# Fitting a helical minibinder to a carboxyltransferase domain

How can a small helical protein grip a surface made mostly of loops? This site, on a carboxyltransferase domain-containing protein from Flavobacteriaceae, mixes oily side chains with polar groups, and covering it means competing with water.

The target sequence is: MQFSVVPYGESAFLIKFKDEISKDIHLKVKACYQQLKNMHIHGVHSLIPAYNSVTIMFHQHEIESTTLKIFLENTPYEIAESELTKNIIEIPVCYEAPYALDMEYVSKHLGLTNKEIIALHTQKPYLVYMLGFAPGFMYLGGLDQRLHTPRKQTPRIQIPAGAVGLADQQTGVYPIVTPGGWQIIGQTPLTLFSKEKPGIVNMGDYVQFVPISVSEFEKIKKQ

The 64-residue binder starts as: MDEQFEEIVKELFEFAKEEGMDPKEAFLQFIREVIAQHEDFGDYEYIIEKLIEAFEKAYKEEFQ

A model of the two together, with the target as the first chain:
């Protein structure tokens, strides 16, 4: 497994893998993250995975930085067989008005019908590469090239919670109301995180979008 | 006047309450996420300034 360990300020290191967004690199990041997490290294207080890196934050008074760097460089990160298991989470999405705010634009831009867009978007599960600030704010990969759509030049100030969007090579879900420039093709009625059900979707899971009607959306929203 | 930004901050306070987070910390992490998603974001500076204004107003009203 090829990686480098570089200083990241005075109290952190960055473990860098190959500069690409792929399943192969994701598995390496996940293995690195899980192994370091399970070691409970004294002085390390935060581990932050990203597309191709893991940030390690530590307390200088609890571990000497040179010692930690050597340890991180010499740890053999290995992909376990259990990490090869797919966990598929189905997310219901209404691709109809009033939830699909940008479907007309996307349809015209791509030269595809709404039915074709929905079929392509729902045809396969998507790998969750990482989660944002909120656990339900997910970054997905593997979007069909025929759905690649440019971001809006002027972002929406309020994207509704549960909005499902397209941006360049990416698709994803907004878990809370936020500004953003993604083209909105649908909305899920699910609350993707709560104190009662933390972590419905985790890094390394797969998400399968399942189309639903407006009526079904409203039924699920009431629950 | 900037009701949309105020609604975003209101939803963020509800998120922070549900997660047991300090609302200032939740706001800082939220802003970091907005910036990270929109590095070539044409109007992101304006949006960030309006979110900060809305947060300061809402925080004062809730915690004073």
């Amino acid at each position: 497994m090829q990686f480098s360990v570089v200083p990241y300020g005075e109290s952190a290191f960055l473990i860098k893998f190959k500069d690409e967004i792929s399943k192969d690199i994701h598995l390496k990041v996940k293995a690195c993250y899980q192994q370091l997490k399970n070691m409970h290294i004294h002085g390390v207080h935060s581990l932050i995975p990203a597309y191709n890196s893991v940030t390690i934050m530590f307390h200088q008074h609890e571990i000497e930085s040179t010692t930690l760097k050597i340890f991180l460089e010499n740890t053999p990160y290995e992909i376990a067989e259990s990490e090869l298991t797919k966990n598929i989470i189905e997310i219901p999405v209404c691709y109809e008005a009033p939830y699909a705010l940008d479907m007309e634009y996307v349809s015209k831009h791509l030269g595809l019908t709404n039915k074709e867009i929905i079929a392509l978007h729902t045809q396969k599960p998507y790998l969750v590469y990482m989660l944002g600030f909120a656990p339900g704010f997910m970054y997905l990969g593997g979007l069909d090239q025929r759905l690649h759509t440019p971001r809006k030049q002027t972002p929406r100030i309020q994207i509704p919670a549960g909005a499902v969007g397209l941006a360049d090579q990416q698709t994803g879900v907004y878990p809370i109301v936020t500004p953003g420039g993604w083209q909105i093709i649908g909305q899920t009625p699910l609350t993707l995180f709560s104190k009662e059900k933390p972590g419905i979707v985790n890094m390394g899971d797969y998400v399968q979008f399942v189309p639903i009607s407006v009526s079904e959306f409203e039924k699920i929203k009431k629950q | 006047m900037d009701e949309q930004f105020e609604e975003i901050v209101k939803e963020l306070f509800e998120f922070a309450k549900e997660e047991g987070m300090d609302p200032k910390e939740a706001f800082l992490q939220f802003i970091r996420e907005v910036i990270a998603q929109h590095e070539d974001f044409g109007d992101y500076e304006y949006i960030i300034e309006k979110l900060i204004e809305a947060f300061e107003k809402a925080y004062k009203e809730e915690f004073q």

Every structure and outcome here is a model's prediction, untested by experiment. The starting design, our first lead, has no reliably predicted position on the target. Each variant makes its swaps in the current lead.

## p.Phe5Met + p.Glu18Asp + p.Glu19Ile + p.Leu51Gly

What happens when helix 1 takes methionine, aspartate and isoleucine, and helix 3 takes glycine? The combination is predicted to be harmful, so the lead stays. Neither design docks convincingly, leaving no contacts to explain why, although glycine generally weakens a helix.

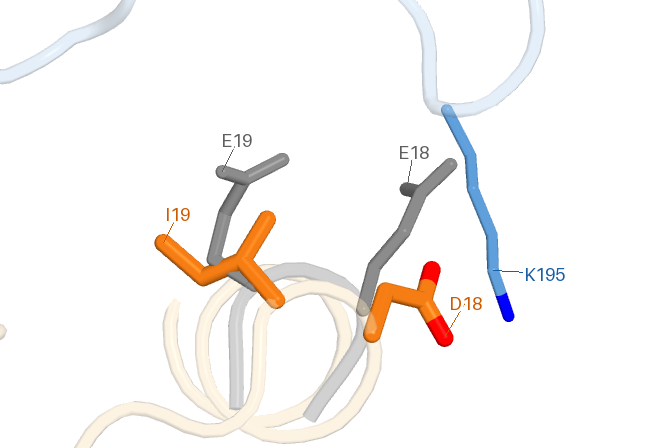
The swaps p.Glu18Asp + p.Glu19Ile appear near target Lys195, with the old binder laid onto the new pose, old side chains gray, new ones orange and the target blue. Throughout, dashed lines are the polar contacts of just the one model drawn; the text goes by what most predictions agree on, which may be fewer bonds.

## p.Glu7Arg + p.Ala26Arg + p.Phe30Arg + p.Gln37Met

How does the binder fare with three new arginines and a methionine? These swaps are expected to hurt and are dropped. Placement remains uncertain. Putting charges where binder Ala26 and Phe30 were nonpolar might disturb helix 2's packing.

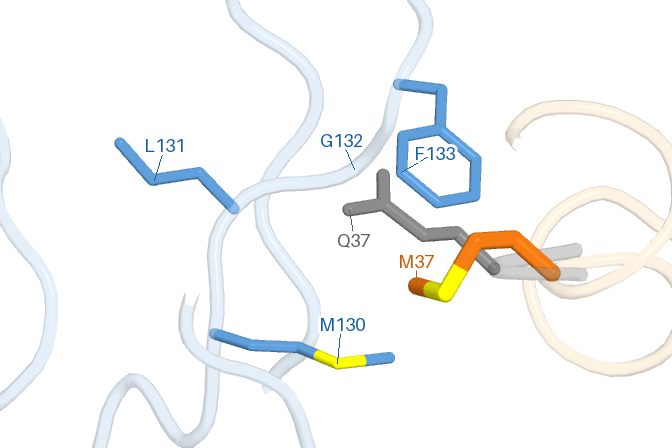
With the old binder laid onto the new pose, p.Gln37Met appears beside target Met130, Leu131, Gly132 and Phe133.

## p.Gln4Tyr + p.Ile47Lys

What about tyrosine in helix 1 and lysine in helix 3? The pair is predicted to be harmful, and the starting design remains the current lead. Without a trustworthy pose, contacts offer no explanation.

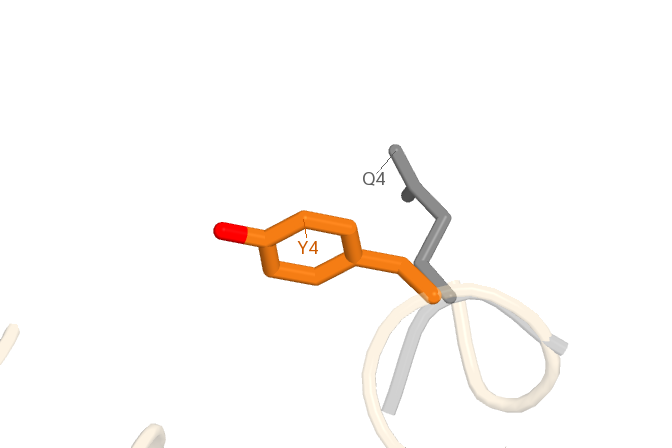
The old binder is laid onto the new pose at p.Gln4Tyr, with no target residue near enough to draw.

## p.Glu19Val + p.Phe41Tyr

What follows from valine in helix 1 and tyrosine in a loop? This variant is expected to help and becomes the current lead.

The binder now has a credible pose. Its Tyr41 lies against target Arg151, Gln153 and Pro155 and hydrogen-bonds to the backbone of Lys152, while its Val19 only grazes target Phe193 and Lys195. Tyrosine keeps phenylalanine's ring and adds a hydroxyl, which plausibly suits a loop with exposed backbone, though neither swap is tested alone.

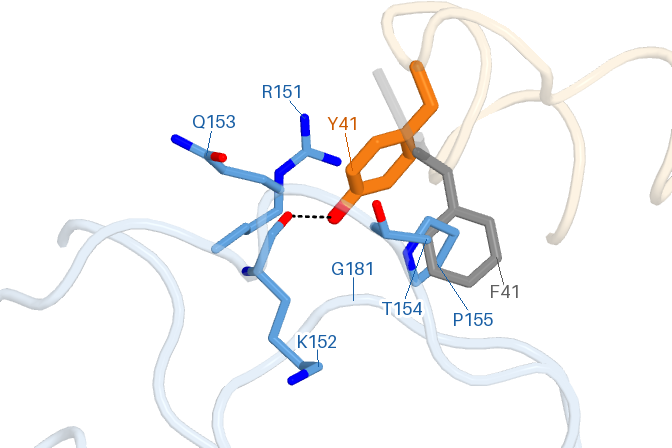
Target Arg151 through Pro155 and Gly181 are shown around p.Phe41Tyr.

## p.Gln4Ala + p.Glu7Arg

How do alanine and arginine fare early in helix 1? Together they are predicted to be harmful and are discarded.

In the lead, binder Gln4 rests against target Ile157 and Gln158, and both its backbone and binder Glu7 hydrogen-bond to Gln158. The variant has no dependable pose, perhaps because alanine offers less surface and arginine's side chain cannot replace glutamate as a hydrogen-bond acceptor.

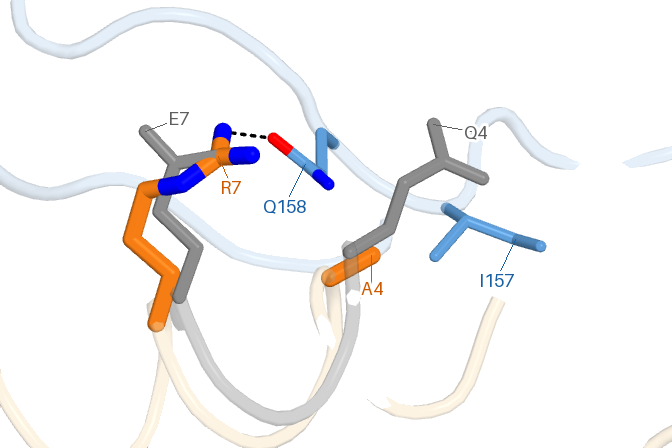
Target Ile157 and Gln158 accompany p.Gln4Ala + p.Glu7Arg.

## p.Tyr41Ser + p.Ile47Met

What if the loop takes serine and helix 3 takes methionine? The change is expected to hurt, so the lead stands.

Binder Tyr41 had fitted along the target loop around Gln153, and binder Ile47 had touched target Pro179. Now docking is uncertain. Serine has a hydroxyl but lacks tyrosine's ring and reach, a possible cause, although methionine may contribute.

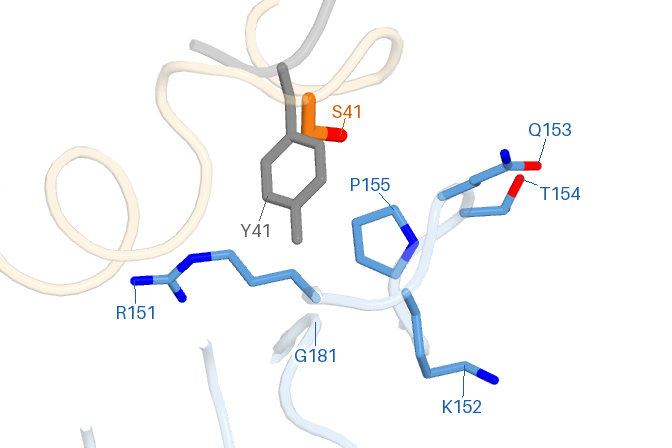
The swap p.Tyr41Ser appears with target Arg151 through Pro155 and Gly181.

## p.Gln4Glu + p.Gln29Glu + p.Arg32Leu + p.Glu33Trp

What comes of two new glutamates, a leucine and a tryptophan? This set is predicted to be harmful and is left behind.

In the lead, binder Gln4 meets target Ile157 and Gln158; Gln29 meets target Ile48, Met57 and Phe133; and Arg32 meets target Tyr8. Binder Glu33 hydrogen-bonds to target Tyr139 and the Phe133 backbone. The variant cannot be placed reliably. Tryptophan may be too bulky, but the cause is not isolated.

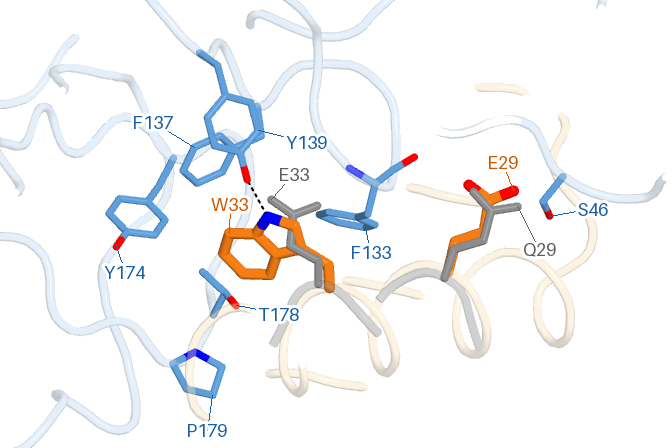
Target residues drawn around p.Glu33Trp + p.Gln29Glu include Phe133, Phe137, Tyr139 and Thr178.

## p.Glu33Phe + p.His38Leu

How does helix 2 respond to phenylalanine and leucine? The pair is predicted to be helpful, and both carry forward.

Binder Phe33 gives up glutamate's hydrogen bonds and nestles against target Phe133, Phe137 and Thr178. Binder Leu38 touches target Pro155 and Gly180, where histidine touched Pro155 and Pro179. Elsewhere, binder Val34 gains contact with target Pro179, and Tyr41 with target Thr154. Nonpolar side chains probably suit these aromatic rings and prolines because they shed water more cheaply than polar ones.

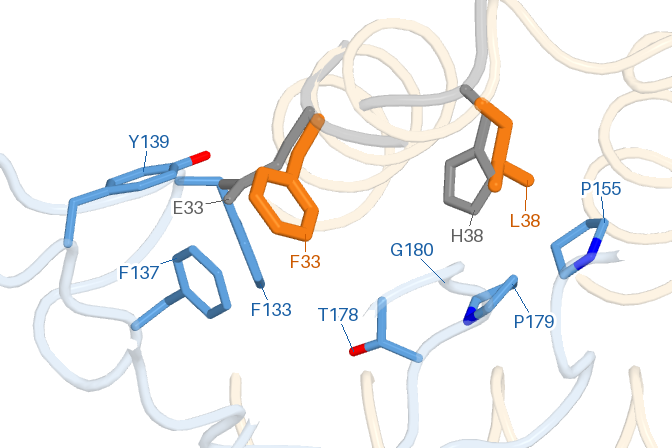
The swaps p.Glu33Phe + p.His38Leu are shown with target residues including Phe133, Phe137, Pro155, Thr178 and Gly180.

## p.Gln29Arg + p.Gln37Ala

What if two glutamines in helix 2 become arginine and alanine? This is predicted to be harmless but brings no gain, so the lead is unchanged.

Binder residue 29 touches target Phe133 either way. Binder Ala37 keeps a backbone hydrogen bond to target Arg151 but loses glutamine's bonds to Tyr139 and Trp182. Those bonds may barely repay the cost of displacing water, or arginine may offset their loss.

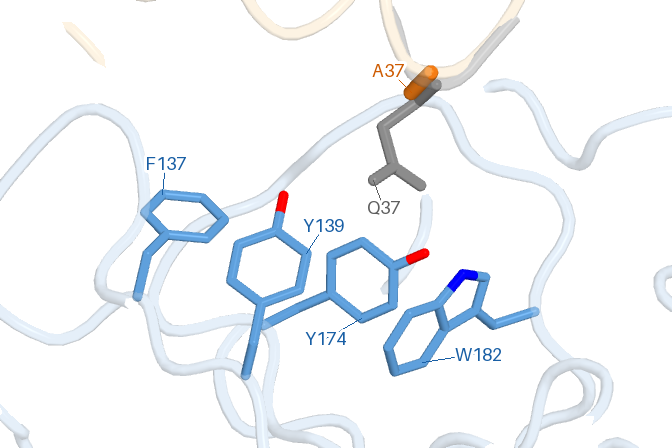
Target Phe137, Tyr139, Tyr174 and Trp182 are drawn around p.Gln37Ala.

## p.Glu18Ala + p.Asp43Glu

What do alanine in helix 1 and a longer acid in helix 3 do? They are expected to help, giving a new lead.

Binder Ala18 retains contact with target Phe193 and a backbone-to-backbone hydrogen bond with Lys195, while removing a negative charge near target Glu196. Binder Glu43 reaches target Pro155, whereas aspartate had no lasting contact. Reduced repulsion, added packing or both could explain the gain.

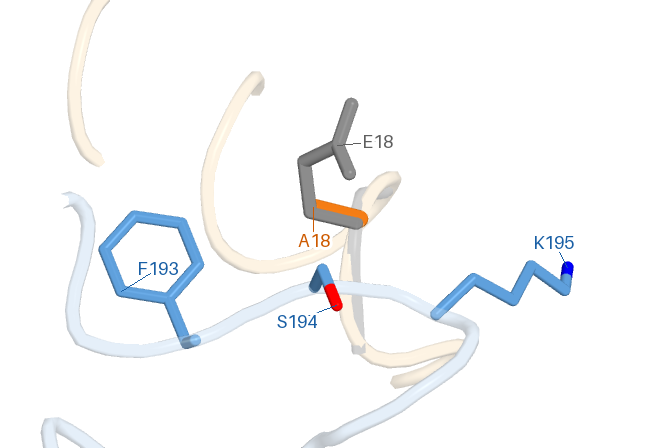
The swap p.Glu18Ala appears beside target Phe193, Ser194 and Lys195.

## p.Gln37Met + p.Glu43Val

How do methionine in helix 2 and valine in helix 3 compare? They are predicted to be harmful and are not kept.

Binder Met37 still touches target Tyr139 and Trp182 but no longer hydrogen-bonds to them, and binder Val43 keeps the contact with target Pro155. Since the alanine variant tolerated losing those bonds, their loss alone is a poor explanation. Methionine might cover polar groups without satisfying them, or valine might weaken its helix.

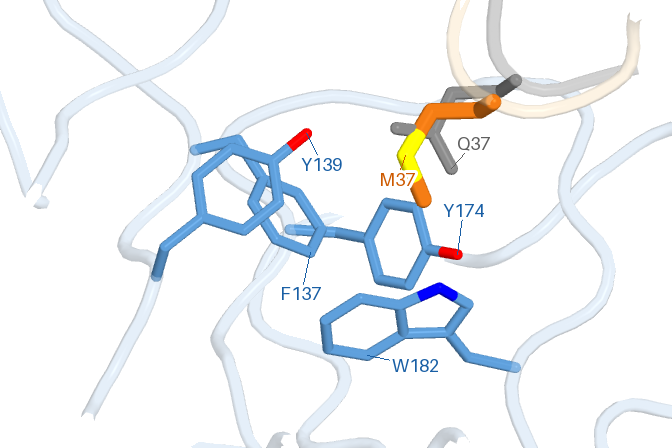
Target Phe137, Tyr139, Tyr174 and Trp182 frame p.Gln37Met.

## p.Gln4Arg + p.Glu7Met + p.Phe30Arg + p.Phe33Leu

What if helix 1 takes arginine and methionine while helix 2 takes arginine and leucine? The variant is expected to hurt greatly, and the lead holds.

No reliable pose remains. The swaps alter the binder's partners for target Gln158 and remove two rings: binder Phe30 had covered target Ile176 and Thr178, and binder Phe33 had met target Phe133, Phe137 and Thr178. Charged Arg30 seems ill suited to this largely nonpolar surface, but any of the swaps could contribute.

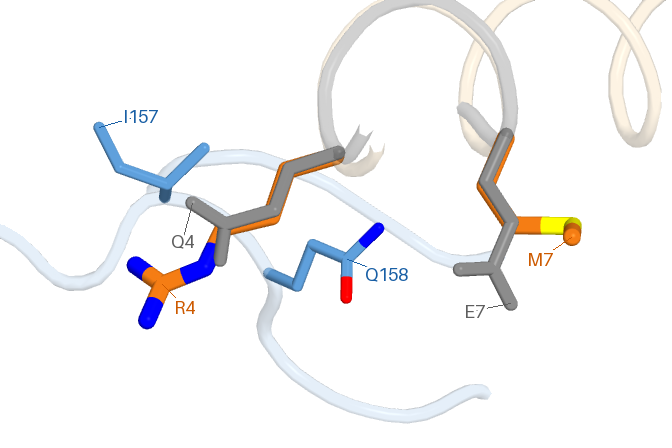
Laid onto the earlier design's pose, p.Gln4Arg + p.Glu7Met appear with target Ile157 and Gln158.

## p.Met1Trp + p.Val19Trp

What does tryptophan do at binder positions 1 and 19? The pair is predicted to be very harmful and is dropped.

Residue 1 makes no persistent target contact in either form. Binder Trp19 keeps valine's contacts with target Phe193 and Pro198 and adds Pro135 and Ser194, while binder Tyr41 gains packing against target Lys152. These contacts do not explain the decline: touching more of the target need not improve a design.

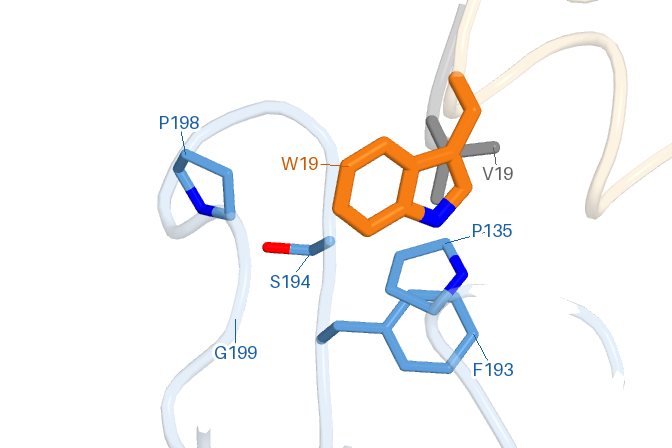
The swap p.Val19Trp is shown among target Pro135, Phe193, Ser194, Pro198 and Gly199.

## p.Phe15Tyr + p.Gln29Glu + p.Gln37Glu + p.Tyr44Gly

What results from a tyrosine, two glutamates and a glycine spread across the helices? The set is predicted to be helpful and joins the current lead.

Binder Tyr15 keeps phenylalanine's contacts with target Ile176 and Phe193 but exchanges Pro135 for Ala134. Binder Glu29 still meets target Phe133, and binder Glu37 preserves the hydrogen bonds to target Tyr139, Trp182 and Arg151. Binder residue 44 has no stable target contact before or after. A carboxylate at 37 may accept hydrogen bonds more strongly, but such similar contacts single out no swap.

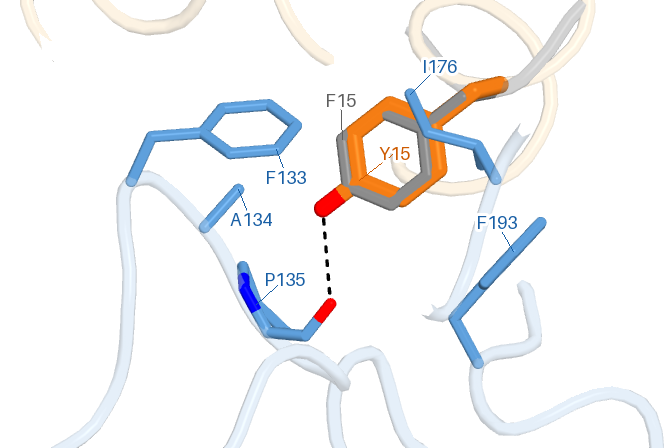
Target Phe133, Ala134, Pro135, Ile176 and Phe193 surround p.Phe15Tyr.

## p.Gln4Glu + p.Glu7Asp

How do glutamate and a shorter acid fare early in helix 1? They are predicted to be harmless, with no real gain, and are not adopted.

Binder Glu4 preserves glutamine's packing on target Ile157 and Gln158 and its backbone hydrogen bond. Binder Asp7 only brushes Gln158, suggesting that Glu7's hydrogen bond is dispensable in this setting.

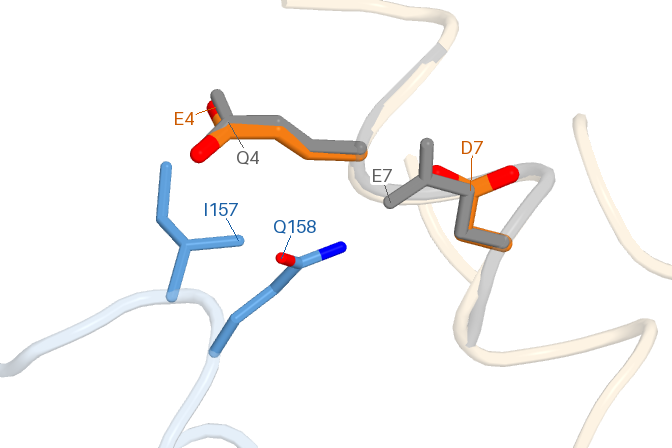
The swaps p.Gln4Glu + p.Glu7Asp are drawn beside target Ile157 and Gln158.

## What the target asks of a binder

The best design carries p.Phe15Tyr + p.Glu18Ala + p.Glu19Val + p.Gln29Glu + p.Glu33Phe + p.Gln37Glu + p.His38Leu + p.Phe41Tyr + p.Asp43Glu + p.Tyr44Gly. It is predicted to be far better than the start, with a confidently modelled interface.

Its sequence is: MDEQFEEIVKELFEYAKAVGMDPKEAFLEFIRFVIAELEDYGEGEYIIEKLIEAFEKAYKEEFQ

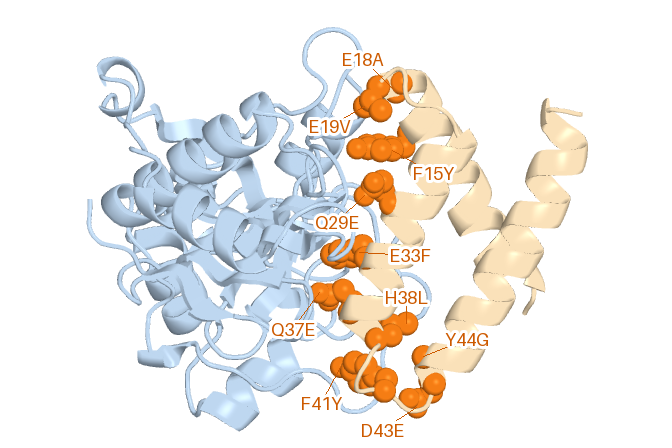
The final complex shows the target in pale blue and the binder in pale orange, with side chains that differ from the start as orange spheres.

The predictions favor a nonpolar face on binder helix 2: Phe30 and Phe33 against the target patch of Phe133, Phe137, Ile176 and Thr178, with Val34 and Leu38 against target Pro179 and Pro155. Beside it, they favor a hydrogen-bond acceptor at binder position 37, facing target Tyr139 and Trp182, though alanine can be tolerated. Tyrosine at 41 supplies both packing and a bond to the target's Lys152 backbone.

Along helix 1, the favored binder lays Phe5 and Ile8 against target Ile157, and aromatic Tyr15, uncharged Ala18 and compact Val19 against target Phe193. Binder position 29 accepts varied polar residues.

Because the swaps came in groups, the warnings are tentative. The predictions disfavor arginine at binder positions 7 and 30, tryptophan at 1, 19 and 33, methionine at 37, serine at 41, and negative charge beside target Glu196.